# Designing an antibody Fv against a Paenibacillus stalk domain-containing protein

Target, a stalk domain-containing protein from Paenibacillus peoriae: MQIIRSAIMVPLRVTVNPLNFKVQVGNEKETIVLDNGLVTTTLTIGTNNYYVQSSHAIGMSTPTKLSAAPTITKGNVYVPVEMYNILYSESACRI

Starting Fv, numbered sequentially along each chain: VH: EVQLVESGGGLVQPKGSLKLSCAASGFTFSDYMMNWVRQAPGKGLEWVARIRQKPHNYATYYADSVKDRFTISRDDSQSMLYLQMNNLKTEDTAMYYCVRYATWNPSYDPDYPTSYWGQGTLVTVSA VL: DIQMTQSTSSLSASLGDRVTISCRASQDIEKYLNWYQQKPDGTVKVLIYYADSLLSGVPSRFSGSGSGTDYSLTISNLEQEDIATYFCQQLYDQPTTFGGGTKLEIK

This is the structural model for those sequences.
């Protein structure tokens, strides 16, 4: 757990593994794509814009800002702790 | 500046064939799914075909009205999109637009959420 | 296939008016809907994506709203340049279908 400007940061895997997201390195530099068959999320290290949308949809949703941008420390990606609730909520409404 | 320039339209007889091209510039073509959309004279817009990027195995999708007659393809090395149209019918008469959809957030694209449209190329299918 | 219905095919209004153009989907499309403007010369641009998000460079007099199956585009303070045909498109599922369009004319 890390604290960055009042944000509580947790490892990405702690956030996404309970929700069965597959983690992939994106085609663009420092981009990570998460997908669990219900929800797709794209995040970019250092950019506080989290794109969360249906895995089914063709169109784009709007970015969501959280308490901080994703960070990387010693090869591990960290995200704000509230990301779990967002991903859980988006996944649950599609079951 | 994003530009999409269609070419290859013209007059063709029913059951004939035509190949449309779209030259893309001003963006990394290989990062985007690409589409063809058409508009018959005096009618609304109709989505025709889509081709996905390489990470999606170049998957293709077609409207039922053109399935098995039209083939969408792309050449990422030349930044070109194509539409091969076979067994043409009078109902295929339309302006054909090349369209880039935003498919995934490209970092630093100020127009990220927009769809860019070409000026179109006219296909007329007439006996 | 998801059908998109724009119940008004043509609309006449005066400069400075506020108009609302409706679009209905045959099923829930979860706000995956764009609004397009097609000028009389045939050029097309996106005004709004994800039902209510305005594209950069689009005048703030344009706004979108809706969820589920019912969506609308509102143009406040109409200007001469707003003469166009307006289309909605669902981007929820293949095929990504368009509404029939609403032609806007200024009296």
């Amino acid at each position: 757990m890390q604290i960055i400007r009042s944000a509580i940061m947790v490892p990405l895997r702690v956030t996404v593994n309970p929700l069965n997201f597959k983690v992939q390195v994106g085609n663009e530099k420092e981009t990570i794509v998460l997908d669990n068959g219900l929800v797709t999320t794209t995040l970019t290290i250092g950019t506080n814009n989290y794109y969360v949308q249906s895995s089914h949809a063709i169109g784009m949703s709007t970015p969501t800002k959280l308490s901080a941008a994703p960070t990387i420390t010693k090869g591990n990606v960290y995200v704000p702790v509230e990301m779990y609730n967002i991903l859980y909520s988006e996944s649950a409404c599609r079951i | 500046e994003v530009q999409l320039v269609e070419s290859g339209g013209g007059l063709v007889q029913p059951k004939g064939s035509l190949k449309l091209s779209c030259a893309a510039s001003g963006f990394t073509f290989s990062d985007y799914m690409m589409n063809w959309v058409r508009q018959a004279p005096g009618k609304g817009l109709e989505w025709v075909a889509r081709i996905r990027q390489k990470p999606h195995n170049y998957a293709t999708y077609y409207a039922d009205s053109v399935k098995d007659r039209f083939t969408i393809s792309r050449d990422d090395s030349q930044s070109m999109l194509y539409l091969q149209m076979n067994n043409l019918k009078t109902e295929d008469t339309a302006m054909y637009y090349c369209v880039r959809y935003a498919t995934w957030n490209p970092s630093y694209d100020p127009d990220y959420p927009t769809s860019y449209w070409g000026q179109g190329t006219l296909v007329t299918v007439s006996a | 296939d998801i059908q998109m219905t724009q119940s008004t095919s043509s609309l006449s209004a005066s400069l400075g008016d506020r108009v609302t153009i409706s679009c209905r989907a045959s099923q829930d499309i979860e706000k995956y809907l764009n609004w397009y403007q097609q000028k009389p010369d045939g050029t097309v641009k996106v005004l709004i994506y994800y039902a209510d998000s305005l594209l950069s460079g689009v005048p703030s007099r344009f706004s979108g709203s809706g969820s589920g199956t019912d969506y609308s585009l509102t143009i406040s303070n109409l200007e001469q340049e707003d003469i166009a045909t307006y289309f909605c498109q669902q981007l929820y599922d293949q095929p990504t279908t368009f509404g029939g369009g609403t032609k806007l004319e200024i009296k």

All structures and effects on binding described here were predicted by computation, not measured in a laboratory.

## 1. Heavy Q53D and heavy S115T

With heavy Q53D and S115T, the variant was predicted to outperform the starting design and became the parent. Neither position, in CDR-H2 and CDR-H3 respectively, touched the target consistently before or after, so direct contacts did not explain the gain.

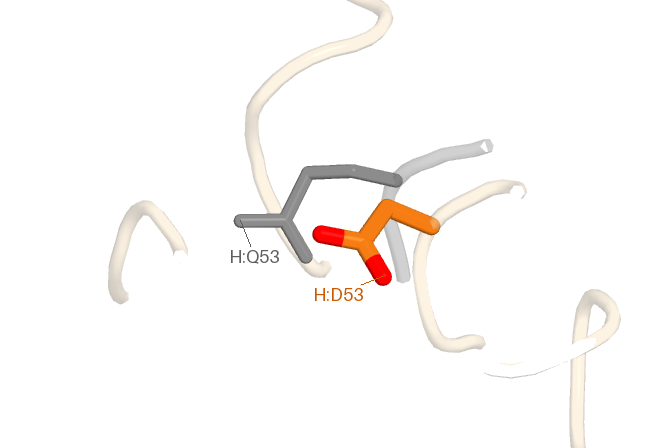
Heavy Q53D, with no target residue near enough to draw; close-ups show old side chains gray, new ones orange and target residues blue. Dashes in these pictures mark polar contacts in a single prediction; only those that persist from model to model count as bonds in the text.

## 2. Light Y50E and light S53L

With light Y50E and S53L, the target was expected to be held far more weakly. In CDR-L2, Y50 had rested against target S61 and T62, while S53 grazed T62. The variant could not be placed reliably; trading an aromatic face for a carboxylate may have hurt.

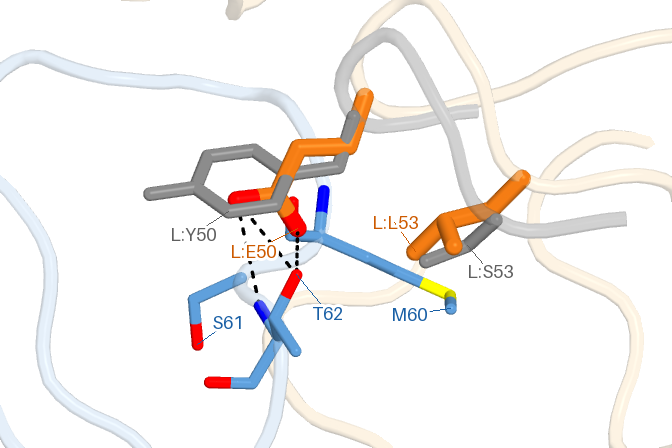
Light Y50E and S53L beside target M60, S61 and T62.

## 3. Heavy S107T and light Y32L

Modelled binding of the heavy S107T, light Y32L variant was weaker than the parent's. Light Y32, in CDR-L1, had covered target Q53, S54, A57, G59 and M60 and hydrogen-bonded to the S54 backbone; leucine reached only A57 and G59. Heavy T107 also lost serine's hydrogen bond to target T44, so either change could have been responsible.

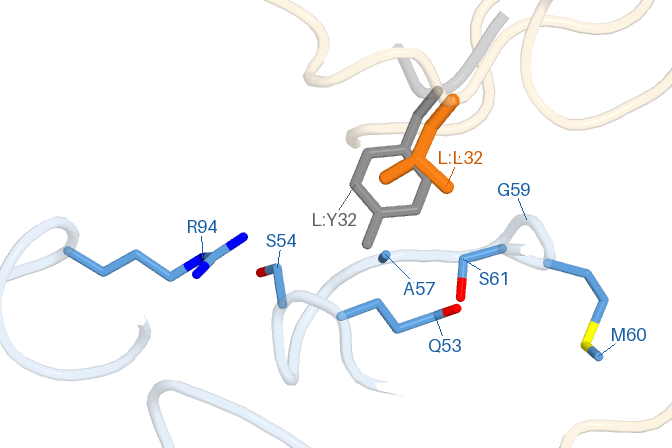
Light Y32L beside target Q53, S54, A57 and G59.

## 4. Heavy M33F and heavy Y112M

For heavy M33F with Y112M, predicted affinity fell. In CDR-H1, phenylalanine lost methionine's contact with target I58. In CDR-H3, Y112 had lain against target Y51 and M60 and hydrogen-bonded to the S61 backbone, whereas methionine merely brushed M60. Hydrophobic character alone was apparently insufficient.

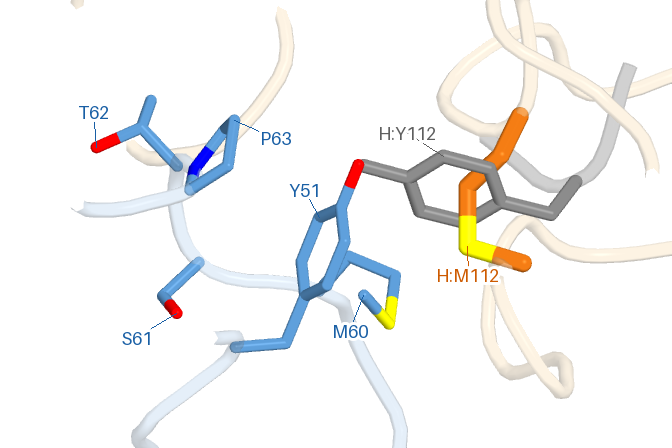
Heavy Y112M beside target Y51, M60 and S61.

## 5. Light Y32V and light D93N

The light Y32V, D93N variant was predicted to underperform the parent by a wide margin. Valine, short and without a hydroxyl, retained only target A57 and G59. In CDR-L3, neutral asparagine lost aspartate's hydrogen bond to target H56, and elsewhere heavy P106 came off target M60.

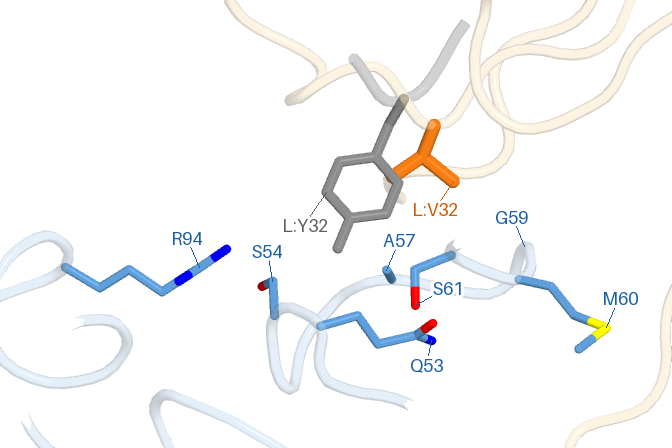
Light Y32V beside target S54, A57 and G59.

## 6. Heavy R50Q and light Y49Q

Heavy R50Q with light Y49Q was expected to loosen the hold on the target greatly. Heavy R50 had leaned on target I58, and light Y49, a framework residue, on target T62. Glutamine offers less packing surface than either, a possible cause, though no trustworthy complex emerged.

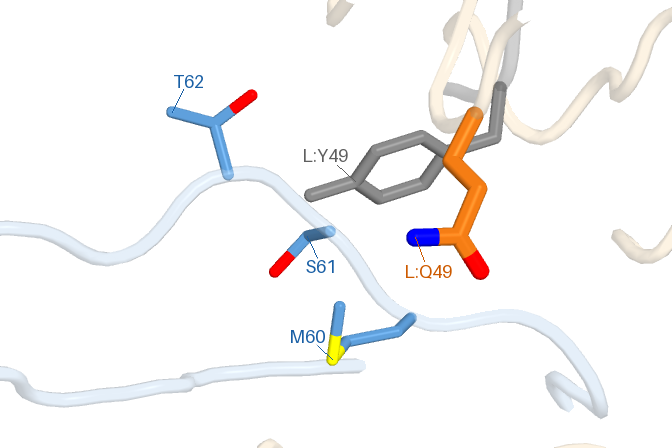
Light Y49Q beside target M60, S61 and T62.

## 7. Heavy P106G and light L91I

Computed binding with heavy P106G and light L91I was far weaker than the parent's. Heavy P106 had contacted target Y51 and M60, while light L91 made main-chain hydrogen bonds to the backbone of target I58 and G59. The new arrangement was uncertain; glycine may have loosened CDR-H3, or beta-branched isoleucine disturbed the backbone pairing.

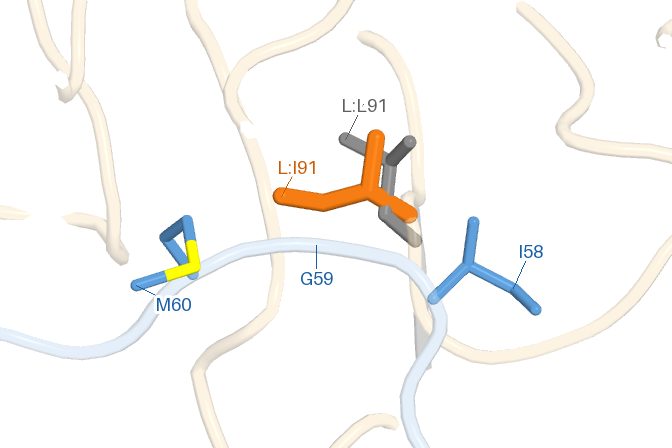
Light L91I beside target I58, G59 and M60.

## 8. Heavy P55I and heavy Y108R

For heavy P55I with Y108R, predicted affinity rose, and this variant became the parent. In CDR-H2, isoleucine reached target V25, where proline had made no lasting contact. In CDR-H3, tyrosine's packing and backbone hydrogen bond with target K29 gave way to an arginine salt bridge with target E28.

The new hydrophobic contact and charge pair together seemed to outweigh two further losses: the heavy Y112 hydrogen bond to target S61 and the light Y32 contact with target M60.

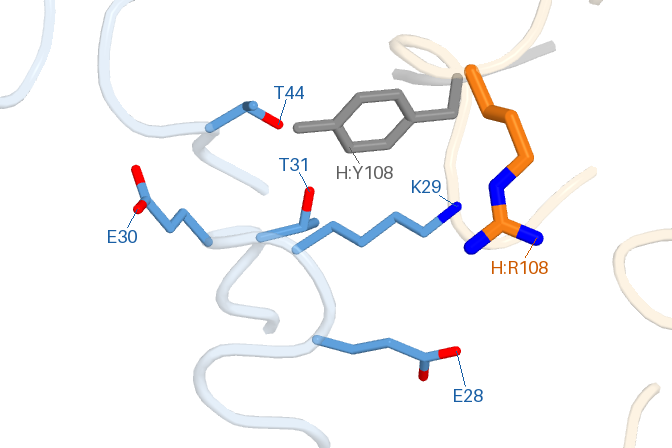
Heavy Y108R beside target E28 and K29.

## 9. Light Y32D and light D93Y

The light Y32D, D93Y variant greatly underperformed the new parent in the prediction and could not be positioned with confidence. Light D93 had only skimmed target I58, so the likelier cost was putting a small, charged residue where light Y32 had spanned target Q53, S54, A57 and G59.

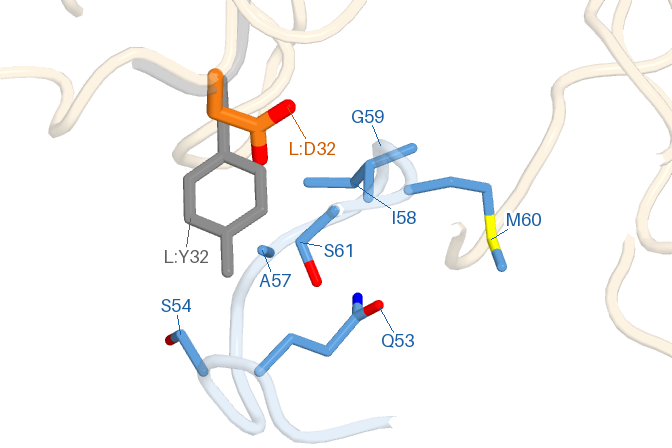
Light Y32D, laid onto the parent's pose, beside target Q53, S54 and G59.

## 10. Heavy I55T and heavy N105T

With heavy I55T and N105T, the target was expected to be held more weakly. The smaller, polar T55 gave up target V25, while heavy position 105 remained peripheral. Heavy S107 lost target T44 and heavy P106 lost target M60; new contacts, including heavy Y101 with target I58, apparently did not compensate.

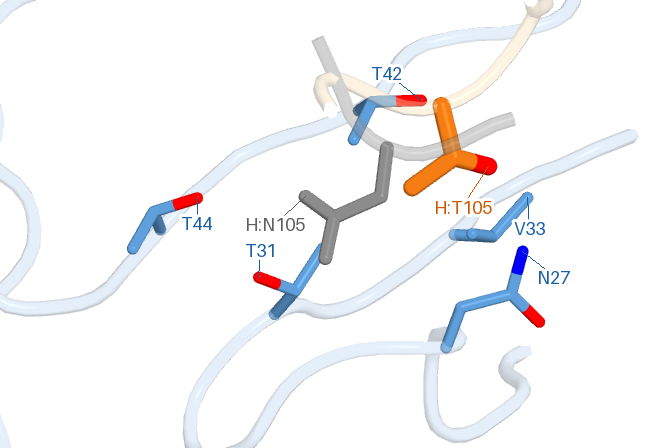
Heavy N105T beside target N27, T31, T42 and T44.

## 11. Light Y32L and light Q94I

Modelled binding of the light Y32L, Q94I variant was far weaker than the parent's. Leucine again lacked the hydrogen bond to target S54. Light I94 found target H56, but light L91 lost its backbone bond to target I58, and light T96 its packing there. With heavy R50 and R52 gaining hydrogen bonds nearby, the target loop appeared to sit differently.

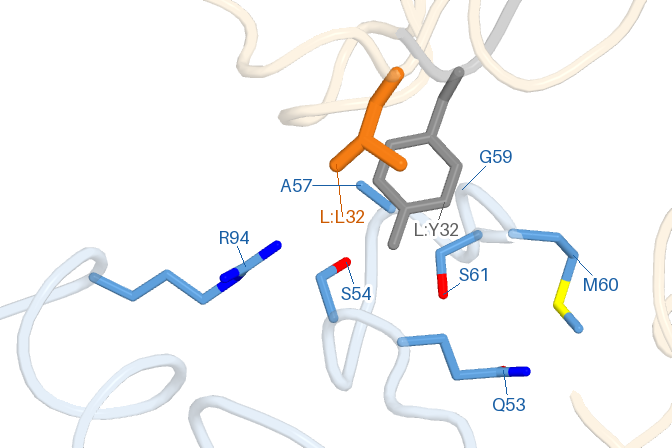
Light Y32L beside target S54, G59 and M60.

## 12. Light Y49S and light Y50E

For light Y49S with Y50E, predicted affinity fell steeply, with no dependable placement. The changes removed the rings lying against target T62 and S61. As in variant 2, this suggested that the stretch preferred aromatic cover, although Y50E was never tested alone.

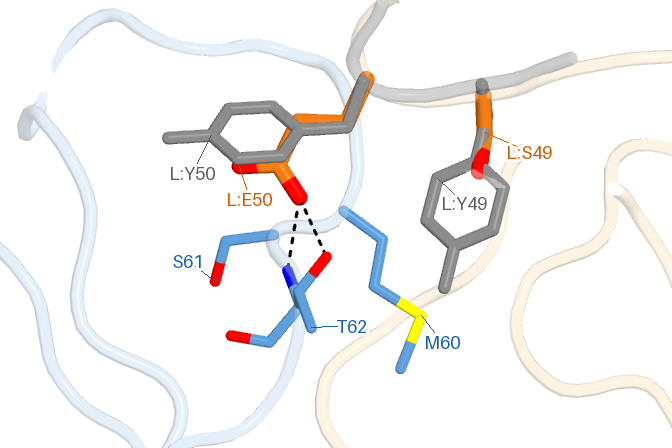
Light Y49S and Y50E beside target M60, S61 and T62.

## 13. Heavy M33F and light L91M

The heavy M33F, light L91M variant was predicted to underperform the parent severely. Light M91 preserved leucine's backbone bonds and packing with target I58 and G59. Heavy F33 again lost target I58, and heavy S107 lost packing against target T44. Rigid phenylalanine was the likelier culprit, though these contacts hardly explained so large a drop.

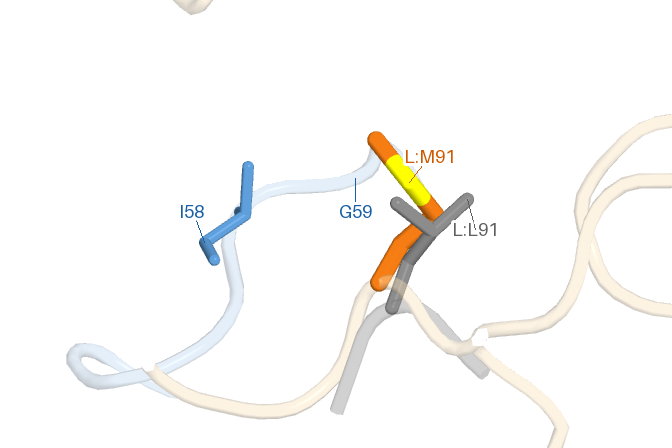
Light L91M beside target I58 and G59.

## 14. Light Y49H and light L91Q

Light Y49H with L91Q was expected to weaken the hold on the target. Histidine exchanged contact with target T62 for packing against M60 and hydrogen bonds to the M60 and S61 backbone. Glutamine kept the main-chain pairing but lost packing against target I58, suggesting that extra polar bonds did not repay the lost packing.

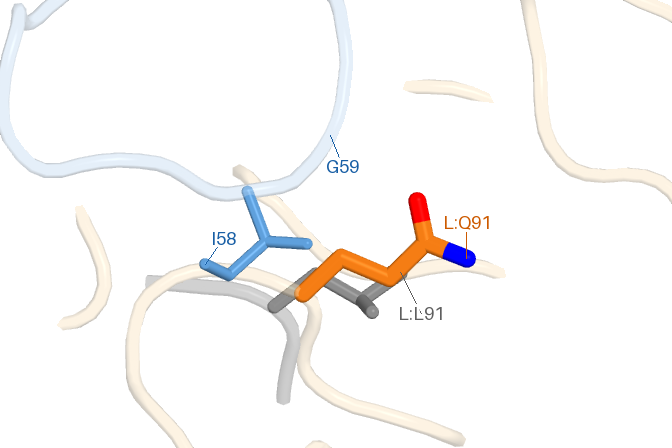
Light L91Q beside target I58 and G59.

## 15. Heavy P106V and light S53V

Computed binding with heavy P106V and light S53V was weaker than the parent's. Heavy V106 abandoned target Y51 and M60 and scarcely reached E28; as in variant 7, proline's constraint on the loop may have mattered. Light V53 settled against target T62, but light Y49 lost that same contact.

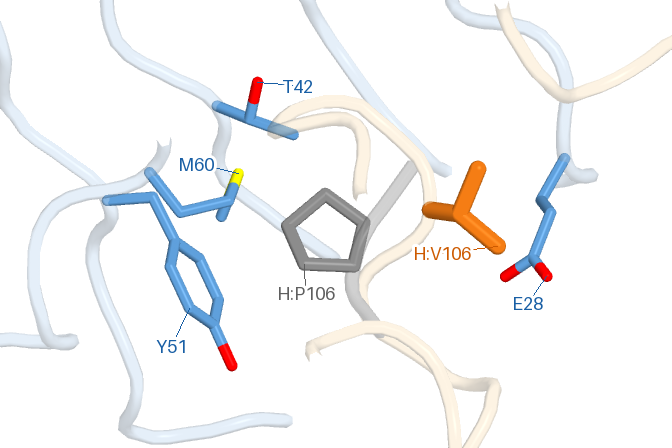
Heavy P106V beside target E28, Y51 and M60.

## 16. Light S53R and light Y92D

For light S53R with Y92D, predicted affinity stayed about level, and the parent was retained. Both original residues had made only glancing contacts. Arginine now lay against target T62 and aspartate's position gained a backbone hydrogen bond with target H56, without evident benefit at these seemingly tolerant sites.

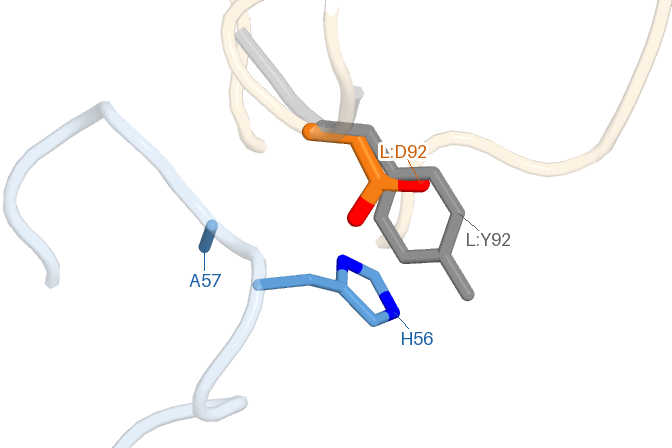
Light Y92D beside target H56 and A57.

## 17. Light Y32Q and light Q94L

The light Y32Q, Q94L variant was predicted to fall far short of the parent, and its binding geometry was unresolved. Light Q94 had hardly touched target I58, so suspicion again fell on light position 32: glutamine can form hydrogen bonds but lacks tyrosine's broad ring.

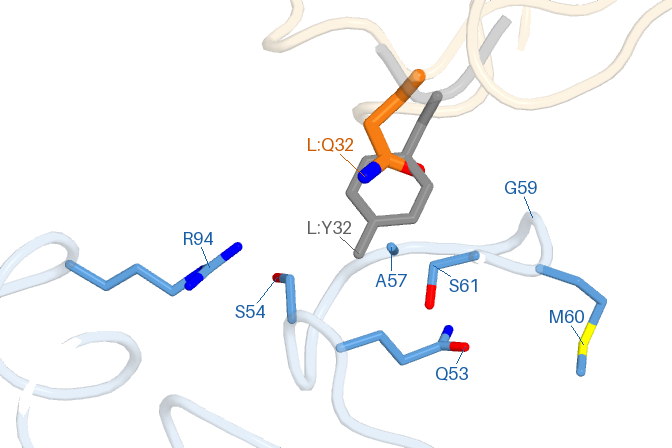
Light Y32Q, laid onto the parent's pose, beside target Q53, S54 and G59.

## What the predictions favored

The best design was variant 8, carrying heavy Q53D, P55I, Y108R and S115T. It was predicted to bind far better than the start, with moderate confidence in its interface.

Final sequence: VH: EVQLVESGGGLVQPKGSLKLSCAASGFTFSDYMMNWVRQAPGKGLEWVARIRDKIHNYATYYADSVKDRFTISRDDSQSMLYLQMNNLKTEDTAMYYCVRYATWNPSRDPDYPTTYWGQGTLVTVSA VL: DIQMTQSTSSLSASLGDRVTISCRASQDIEKYLNWYQQKPDGTVKVLIYYADSLLSGVPSRFSGSGSGTDYSLTISNLEQEDIATYFCQQLYDQPTTFGGGTKLEIK

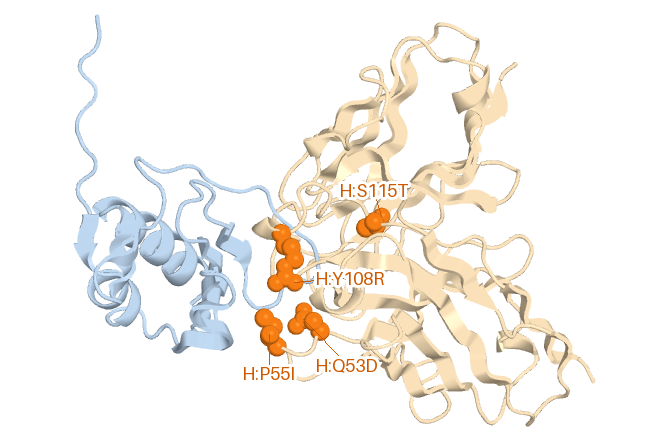
The final complex, with the target pale blue, the binder pale orange and side chains differing from the start as orange spheres.

The predictions favored a close fit around the target loop from H56 to T62. Heavy M33 and R50 and light L91 and T96 supplied aliphatic packing around target I58, while light L91 also paired with the loop's backbone. Tyrosines suited light positions 32, 49 and 50, with Y32 providing both a ring and a hydrogen bond.

Heavy P106 and Y112 set their rings against target Y51 and M60, and the small hydroxyl side chain of heavy S107 engaged target T44. A hydrophobe at heavy 55 facing target V25 and a cation at heavy 108 facing target E28 were favored together. Heavy W104 against target V25, E28 and V33, and the light E30 salt bridge to target R94, went untested.

Because changes came in pairs, individual preferences remained inferences. The predictions argued against replacing the light tyrosines at 32, 49 and 50, removing heavy P106 or Y112, or placing phenylalanine at heavy 33. They favored preserving this core while adding complementary heavy-chain contacts around target V25 and E28.